A surface that mixes hydrocarbon side chains with amides, charges and loop backbone poses a double problem: a binder must cover the nonpolar parts while replacing the hydrogen bonds to water that any buried polar group gives up. The site considered here is such a surface, formed by helices and adjoining loops of a helix-turn-helix protein from Chitinophagaceae. The binder is a nanobody of 114 residues. All structures and binding outcomes below are computational estimates, and none has been measured.

The target sequence, which may be one domain of the protein: MARKAKQKVVIQTISDKEIDAIHLAIGKMLKERREALNATIDDFAYQVNISRSGLIRIEKGQDLTLRSLLKVVRGLGTTPEELFSAIPHKSSK

The starting nanobody: QVQLVESGGGLVQAGGSLRLSCAASGSTGDINIAGWYRQAPGKQRELVAAIFIKGAINYADSVKGRFTLSRDNAKNTVYLQMNSLKPEDTAVYYCNVAAGRRYWGQGTQVTVSS

The two are predicted to dock like this:
Amino acid sequence: MARKAKQKVVIQTISDKEIDAIHLAIGKMLKERREALNATIDDFAYQVNISRSGLIRIEKGQDLTLRSLLKVVRGLGTTPEELFSAIPHKSSK
Amino acid sequence: QVQLVESGGGLVQAGGSLRLSCAASGSTGDINIAGWYRQAPGKQRELVAAIFIKGAINYADSVKGRFTLSRDNAKNTVYLQMNSLKPEDTAVYYCNVAAGRRYWGQGTQVTVSS
């Protein structure tokens, strides 16, 4: 019985640590942009149809779904494309 | 495509009033944020006032009580009533509308002489 080694595709992965850092960066940016509009957590959460506690968790980098991100981003008057391009997290290439 | 037409700027003496208007045309969806920013020479652009889709209005602390933002949805127009103007209010005022994307007006000069 013979086994042949298959040529493997190199697949880039992302660590939990890097994912957590991205959540923190997004949360910080969303908070800063909300504050630049002089919008309180209560008023902004109401305006974009999310709970107050949900917005707090998002801004702390703890709990972010695509659904919530889209609501917050639209409410800030921006797009997901612009937001991700503005993340200060580098990607040196 | 959204086009913004600003009007109402000019020269005024301290203590006077001006009313800025910004009419949005070509809008294809809900306007999430509309309002005004300003930029004085050598300074960063700063928020003056913004109104959100459900009607909440936020003001910069420096203008609160003196400026009033209002919206006429039938005309897709926002107004900034500026009372008790101070020389420190001198700046180019930019209309800003967020409707899927963020759109900016060309700016209108407000000059407050002492």
């Amino acid at each position: 019985m013979a086994r042949k080694a298959k040529q493997k595709v190199v697949i880039q992965t992302i660590s939990d640590k890097e994912i957590d850092a991205i959540h923190l960066a997004i949360g910080k940016m969303l908070k800063e942009r909300r504050e630049a509009l002089n919008a309180t957590i209560d008023d902004f959460a109401y305006q974009v149809n999310i709970s107050r506690s949900g917005l707090i968790r998002i801004e702390k980098g703890q709990d972010l779904t695509l659904r919530s991100l889209l609501k917050v981003v639209r409410g800030l008057g921006t797009t997901p494309e612009e937001l991700f391009s503005a993340i200060p997290h580098k990607s040196s290439k | 495509q959204v086009q913004l037409v600003e009007s109402g700027g000019g020269l005024v003496q301290a203590g006077g009033s001006l009313r800025l208007s910004c009419a949005a045309s070509g809008s294809t969806g809900d306007i999430n944020i509309a309002g005004w920013y300003r930029q004085a020479p050598g300074k960063q652009r700063e928020l003056v006032a913004a109104i959100f889709i459900k009607g909440a209005i936020n003001y910069a602390d420096s203008v609160k009580g003196r400026f009033t933002l209002s919206r006429d949805n039938a005309k897709n127009t926002v107004y900034l009533q500026m009372n008790s103007l101070k020389p420190e209010d001198t700046a180019v005022y930019y209309c800003n509308v967020a409707a899927g994307r963020r759109y900016w007006g060309q700016g209108t000069q407000v000059t407050v002489s002492s």

Numbering runs sequentially along each chain and follows no antibody scheme. In the starting model, the binder's CDR1 sets Asn32 against target Arg74 and Ile33 against target Leu37 and Leu76. Its CDR2 spreads over the target's Leu37, Asn38, Tyr46, Gln47 and Asn49, while its CDR3 meets target Leu76 and Gly77. Each step makes substitutions in the reference, meaning the best design so far, and is judged against it.

Versus the starting reference, G100L+R101L is predicted to bind worse. In CDR3, Gly100 originally grazes target Thr78 and Thr79, and Arg101 grazes target Gly77. The variant cannot be placed reliably on the target, so its contacts offer no explanation. Lost glycine flexibility and lost charge are both possible causes, and the reference stays unchanged.

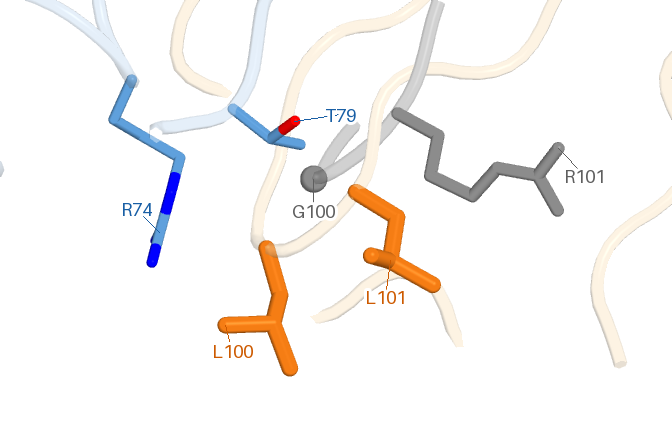
G100L+R101L near target Arg74 and Thr79, with old side chains in gray, new ones in orange and target residues in blue. The close-ups each come from a single predicted structure, whose polar contacts are dashed; some don't hold up in repeat predictions, and the text doesn't count them.

With N58T, the binder is expected to bind more tightly. Asn58 in CDR2 hydrogen-bonds to the backbone of target Leu37 and Asn38 and rests against Asn38. Threonine keeps the bond to Leu37, gives up the one to Asn38 and extends its packing to Ala39. A hydroxyl paired with a methyl group plausibly suits a spot that offers both backbone and a small nonpolar side chain. N58T enters the reference.

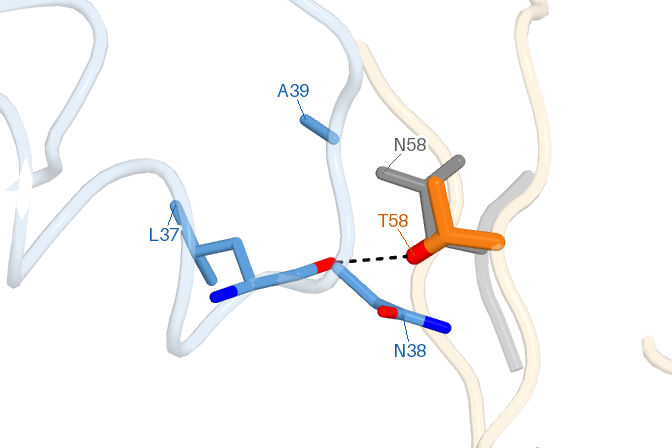
N58T beside target Leu37, Asn38 and Ala39.

The binder is next altered by Y59V+R102L, and its predicted grip is greatly loosened. In the reference, the backbone of Tyr59 in CDR2 bonds to target Asn38, and Arg102 in CDR3 bonds to the backbone of target Leu76. A leucine side chain cannot form such a bond, but the variant yields no trustworthy complex and the two effects cannot be separated. Both are dropped.

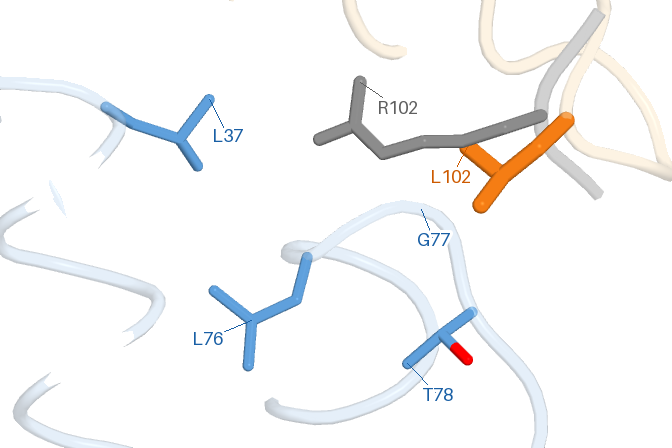
R102L near target Leu37, Leu76, Gly77 and Thr78, with the variant laid onto the earlier design's pose.

G100F weakens predicted binding. Gly100 lies at the fringe of target Arg74, Thr78 and Thr79, and the much larger phenylalanine still only brushes Arg74 and Thr79. Binder Arg102 gains a hydrogen bond to the backbone of target Gly77, but the ring apparently finds no surface to bury itself against. Glycine stays.

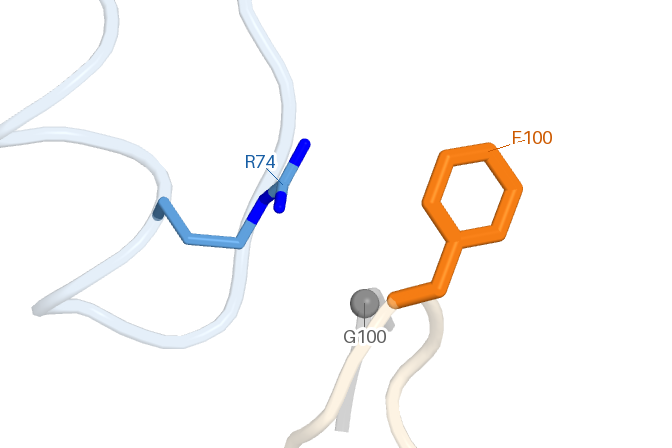
G100F near target Arg74.

Variant A98L behaves as a compromised binder in the calculations. Ala98 in CDR3 sits against target Gly77, as does the leucine, but binder Ile33 loses its contact with target Leu76. Since glycine has no side chain, a partner can approach it closely, and extra bulk here may prop the surfaces apart. Alanine is retained.

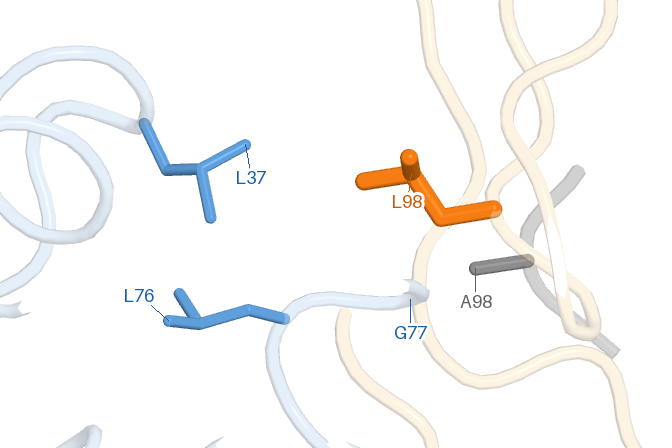
A98L beside target Leu37, Leu76 and Gly77.

When A56I is introduced into the reference, predicted binding improves. Ala56 in CDR2 reaches only target Gln47, whereas isoleucine also lies against Asp43 and Tyr46. These residues share one face of a helix, and although they are polar, their carbon atoms offer surface that a branched hydrocarbon can cover. That coverage probably explains the gain. Elsewhere, binder Arg102 picks up a bond to the backbone of target Gly77, and binder Phe52 loses touch with target Ala39. The reference now carries N58T+A56I.

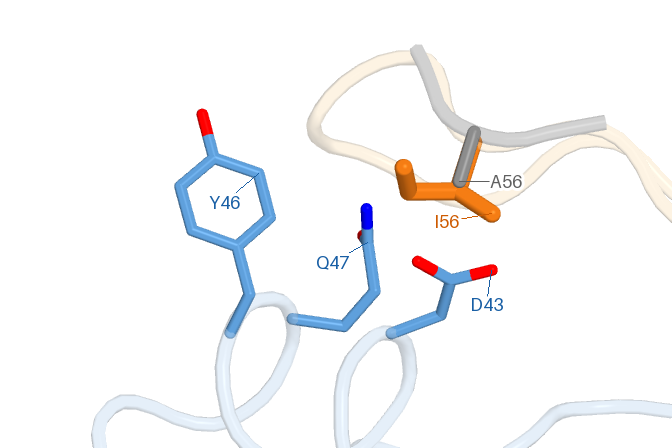
A56I against target Asp43, Tyr46 and Gln47.

Versus this reference, F52H is predicted to bind far worse. Phe52 in CDR2 nestles against target Leu37, Phe44 and Gln47, a largely nonpolar setting. Histidine offers a smaller ring whose nitrogens need polar partners, which this spot may not supply. That remains an inference, because no dependable binding geometry emerges. The substitution is discarded.

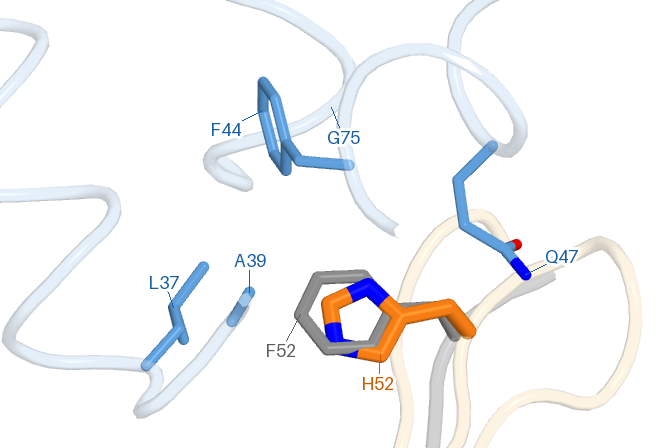
F52H among target Leu37, Ala39, Phe44, Gln47 and Gly75.

With F52Y, the binder is expected to bind much less tightly. Tyrosine preserves the ring that meets target Leu37, Phe44 and Gln47 and adds only a hydroxyl, yet its placement too is uncertain. Both a smaller and a larger polar ring fare badly, suggesting that this position needs a close, nonpolar fit. Phe52 remains.

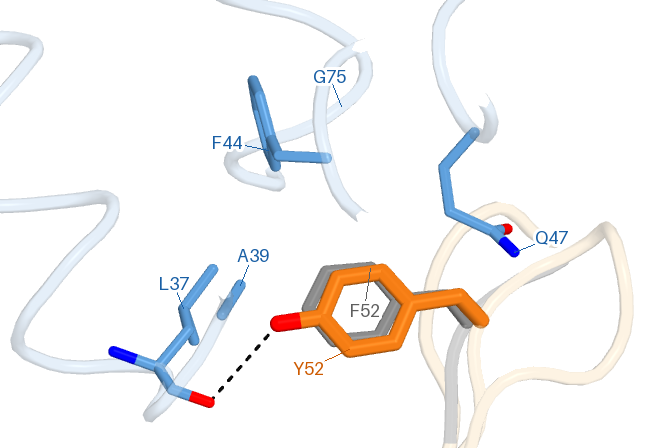
F52Y among target Leu37, Ala39, Phe44, Gln47 and Gly75.

The binder is altered by N32Q+T58N, and its modelled grip stays about as it was. The longer Gln32 in CDR1 keeps the contact with target Arg74 and adds Gly77. The restored Asn58 touches target Asn38 and Ala39 but lacks threonine's bond to the Leu37 backbone.

Changes also spread through the binder. Ala99 and Gly100 form backbone-to-backbone bonds with target Gly77, and Phe52 regains Ala39. Meanwhile Ile53 loses a backbone bond to target Gln47, Lys54 loses its bond to Asn49, and Ile56 slips off Gln47. Gains and losses may cancel, and the reference is kept.

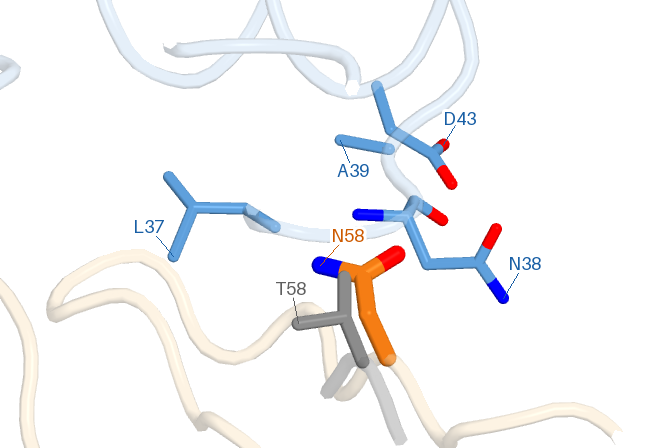
T58N beside target Leu37, Asn38, Ala39 and Asp43.

I33M weakens binding in the prediction. Ile33 in CDR1 leans on target Leu76 in this reference, while methionine meets Leu37 instead. Both side chains are hydrophobic, so shape is the likelier issue: a flexible, unbranched chain may fill the space less well than compact isoleucine. Ile33 is kept.

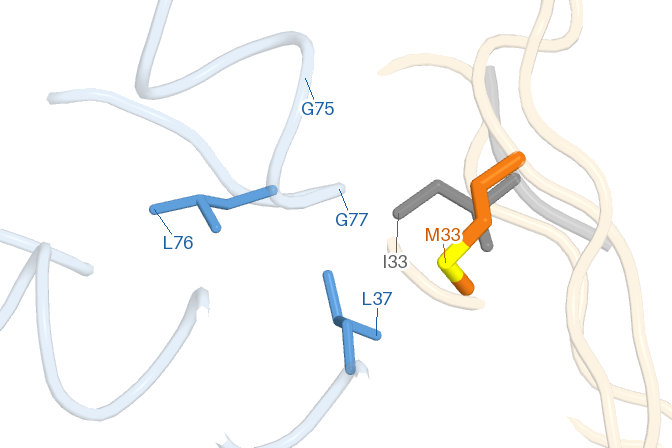
I33M near target Leu37, Gly75, Leu76 and Gly77.

Variant N32Q+G100S is modelled as an improved binder. Gln32 again spans target Arg74 and Gly77, where asparagine reaches only Arg74, and its backbone now bonds to target Gln47. Ser100 stays peripheral, adding a light touch on Gly77 to those on Thr78 and Thr79. Binder Ala99 gains a backbone-to-backbone bond with target Gly77, while Ile53 and Lys54 lose their backbone bonds to Gln47 and Lys54 loses its bond to Asn49.

The Ala99 bond appears in both variants containing Gln32, hinting that glutamine helps seat CDR3. Neither substitution is tested alone, however, so the credit belongs to the pair. Both join N58T+A56I in the reference.

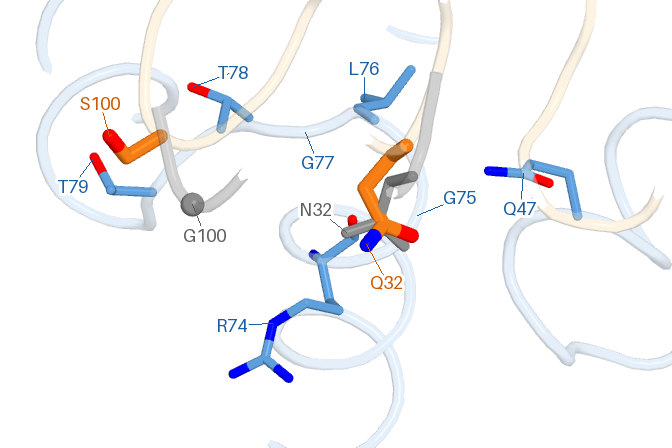
N32Q+G100S near target Gln47 and the stretch from Arg74 to Thr79.

When Y59N is introduced, predicted binding declines. The backbone bond from position 59 to target Asn38 survives, so local contacts do not explain the result. Farther away, binder Gln32 and Ala99 lose their bonds to target Gln47 and Gly77, although Lys54 recovers its bonds to Gln47 and Asn49 and Phe52 touches Ala39. The tyrosine may support the nanobody's own structure, and it stays.

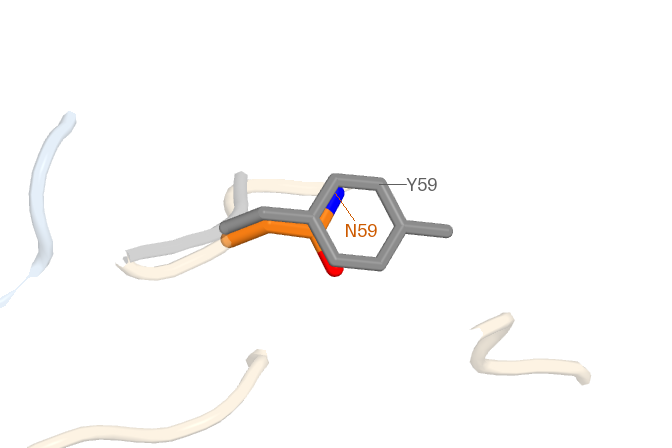
Y59N, with no target residue close enough to be drawn.

Versus the reference, A98V is predicted to bind far worse. Valine still meets target Gly77, but binder Gln32 loses contact with that glycine, Ala99 loses its bond to it, and Ile33 loses contact with target Leu37. As with leucine, added bulk seems to disturb the neighbors, perhaps more so because valine branches right beside the backbone. Alanine is retained.

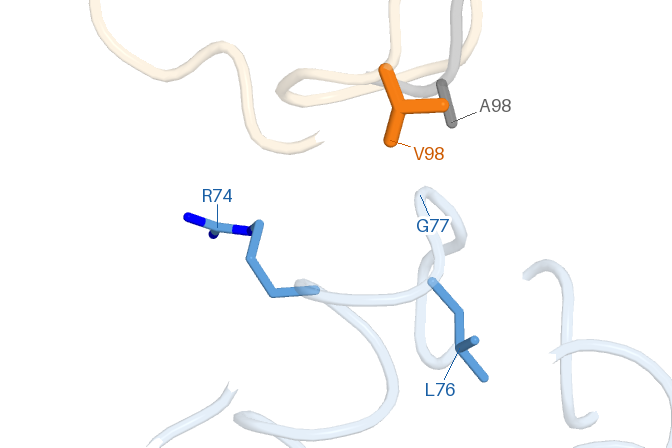
A98V beside target Arg74, Leu76 and Gly77.

With F52H+S100T, the binder is expected to bind much less tightly. The substitutions remove Phe52, here resting on target Leu37 and Gln47, and enlarge Ser100 at the edge of target Gly77, Thr78 and Thr79. No credible complex results. F52H alone already causes a large predicted loss, so little can be learned about threonine, and neither is adopted.

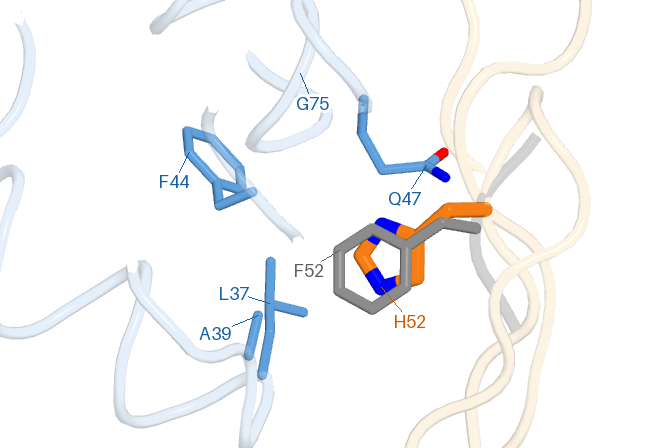
F52H among target Leu37, Ala39, Phe44, Gln47 and Gly75.

The binder is altered by S100R+R101Y, and its computed grip is loosened. Arg100 merely skims target Thr78 and Thr79, and Tyr101 skims Gly77 as the arginine did. Binder Phe52 gains contact with target Ala39, and Lys54 and Ile56 gain interactions with Gln47, but the backbone bonds of Gln32 and Ala99 disappear. The pair may shift the loop without adding useful contact of its own, and it is set aside.

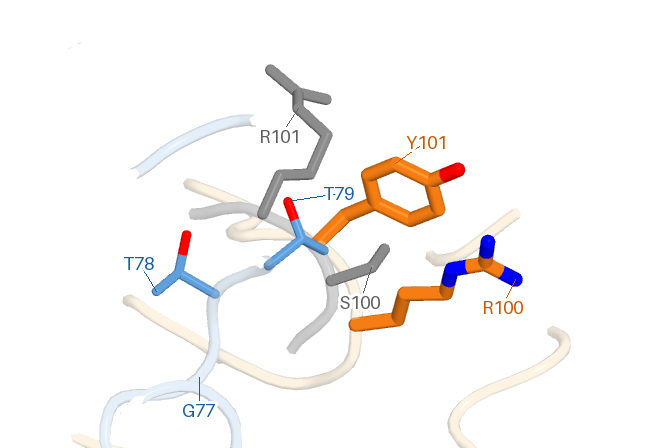
S100R+R101Y near target Gly77, Thr78 and Thr79.

A98S weakens predicted binding. Serine keeps alanine's contact with target Gly77, and binder Phe52 gains Ala39, but the bonds from Gln32 to target Gln47 and from Ala99 to Gly77 are lost again. Together with leucine and valine, this suggests a space that suits a methyl group and poorly accommodates even an added hydroxyl. Ala98 stays.

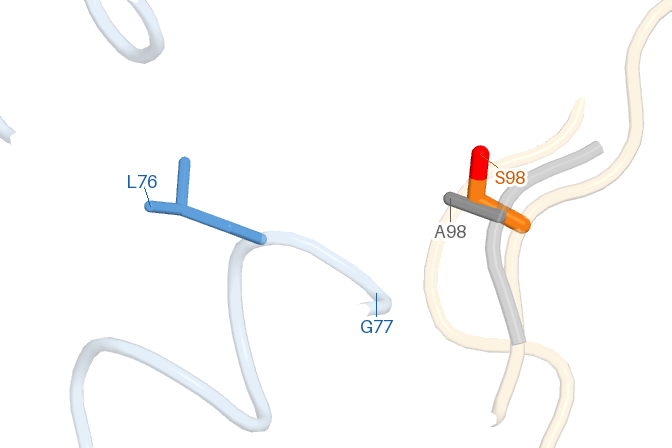
A98S beside target Leu76 and Gly77.

The best design overall carries N32Q+A56I+N58T+G100S. It is predicted to bind far better than the starting nanobody, with moderate confidence in the modelled interface.

Its sequence: QVQLVESGGGLVQAGGSLRLSCAASGSTGDIQIAGWYRQAPGKQRELVAAIFIKGIITYADSVKGRFTLSRDNAKNTVYLQMNSLKPEDTAVYYCNVAASRRYWGQGTQVTVSS

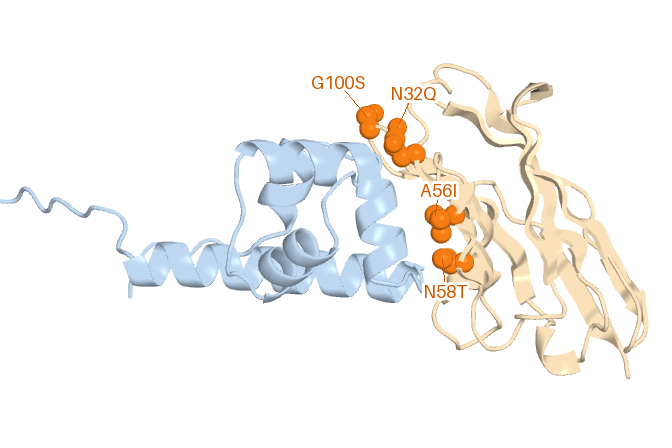
The whole final complex, with the target in pale blue, the binder in pale orange and the side chains that differ from the start as orange spheres.

The predictions favor a closely fitted nonpolar center, with binder Phe52 against target Leu37 and Gln47 and binder Ile33 against target Leu37 and Leu76. In CDR2 they favor a branched hydrophobic side chain at position 56 to cover target Asp43 and Tyr46, and threonine at 58 to bond with the Leu37 backbone while touching Asn38 and Ala39. Tyr59 is best retained, even though its bond to the target comes from its backbone. Lys54 bonds to the backbone of target Tyr46 and framework Leu47 meets target Leu37, but neither position is varied.

Around target Gly77, the predictions favor close approach: alanine at binder position 98, glutamine at 32 paired with serine at 100, and a loop that lets the Ala99 backbone form its hydrogen bond. They disfavor polar rings at 52, methionine at 33, larger side chains at 98, and bulky additions at the CDR3 tip that only graze the target.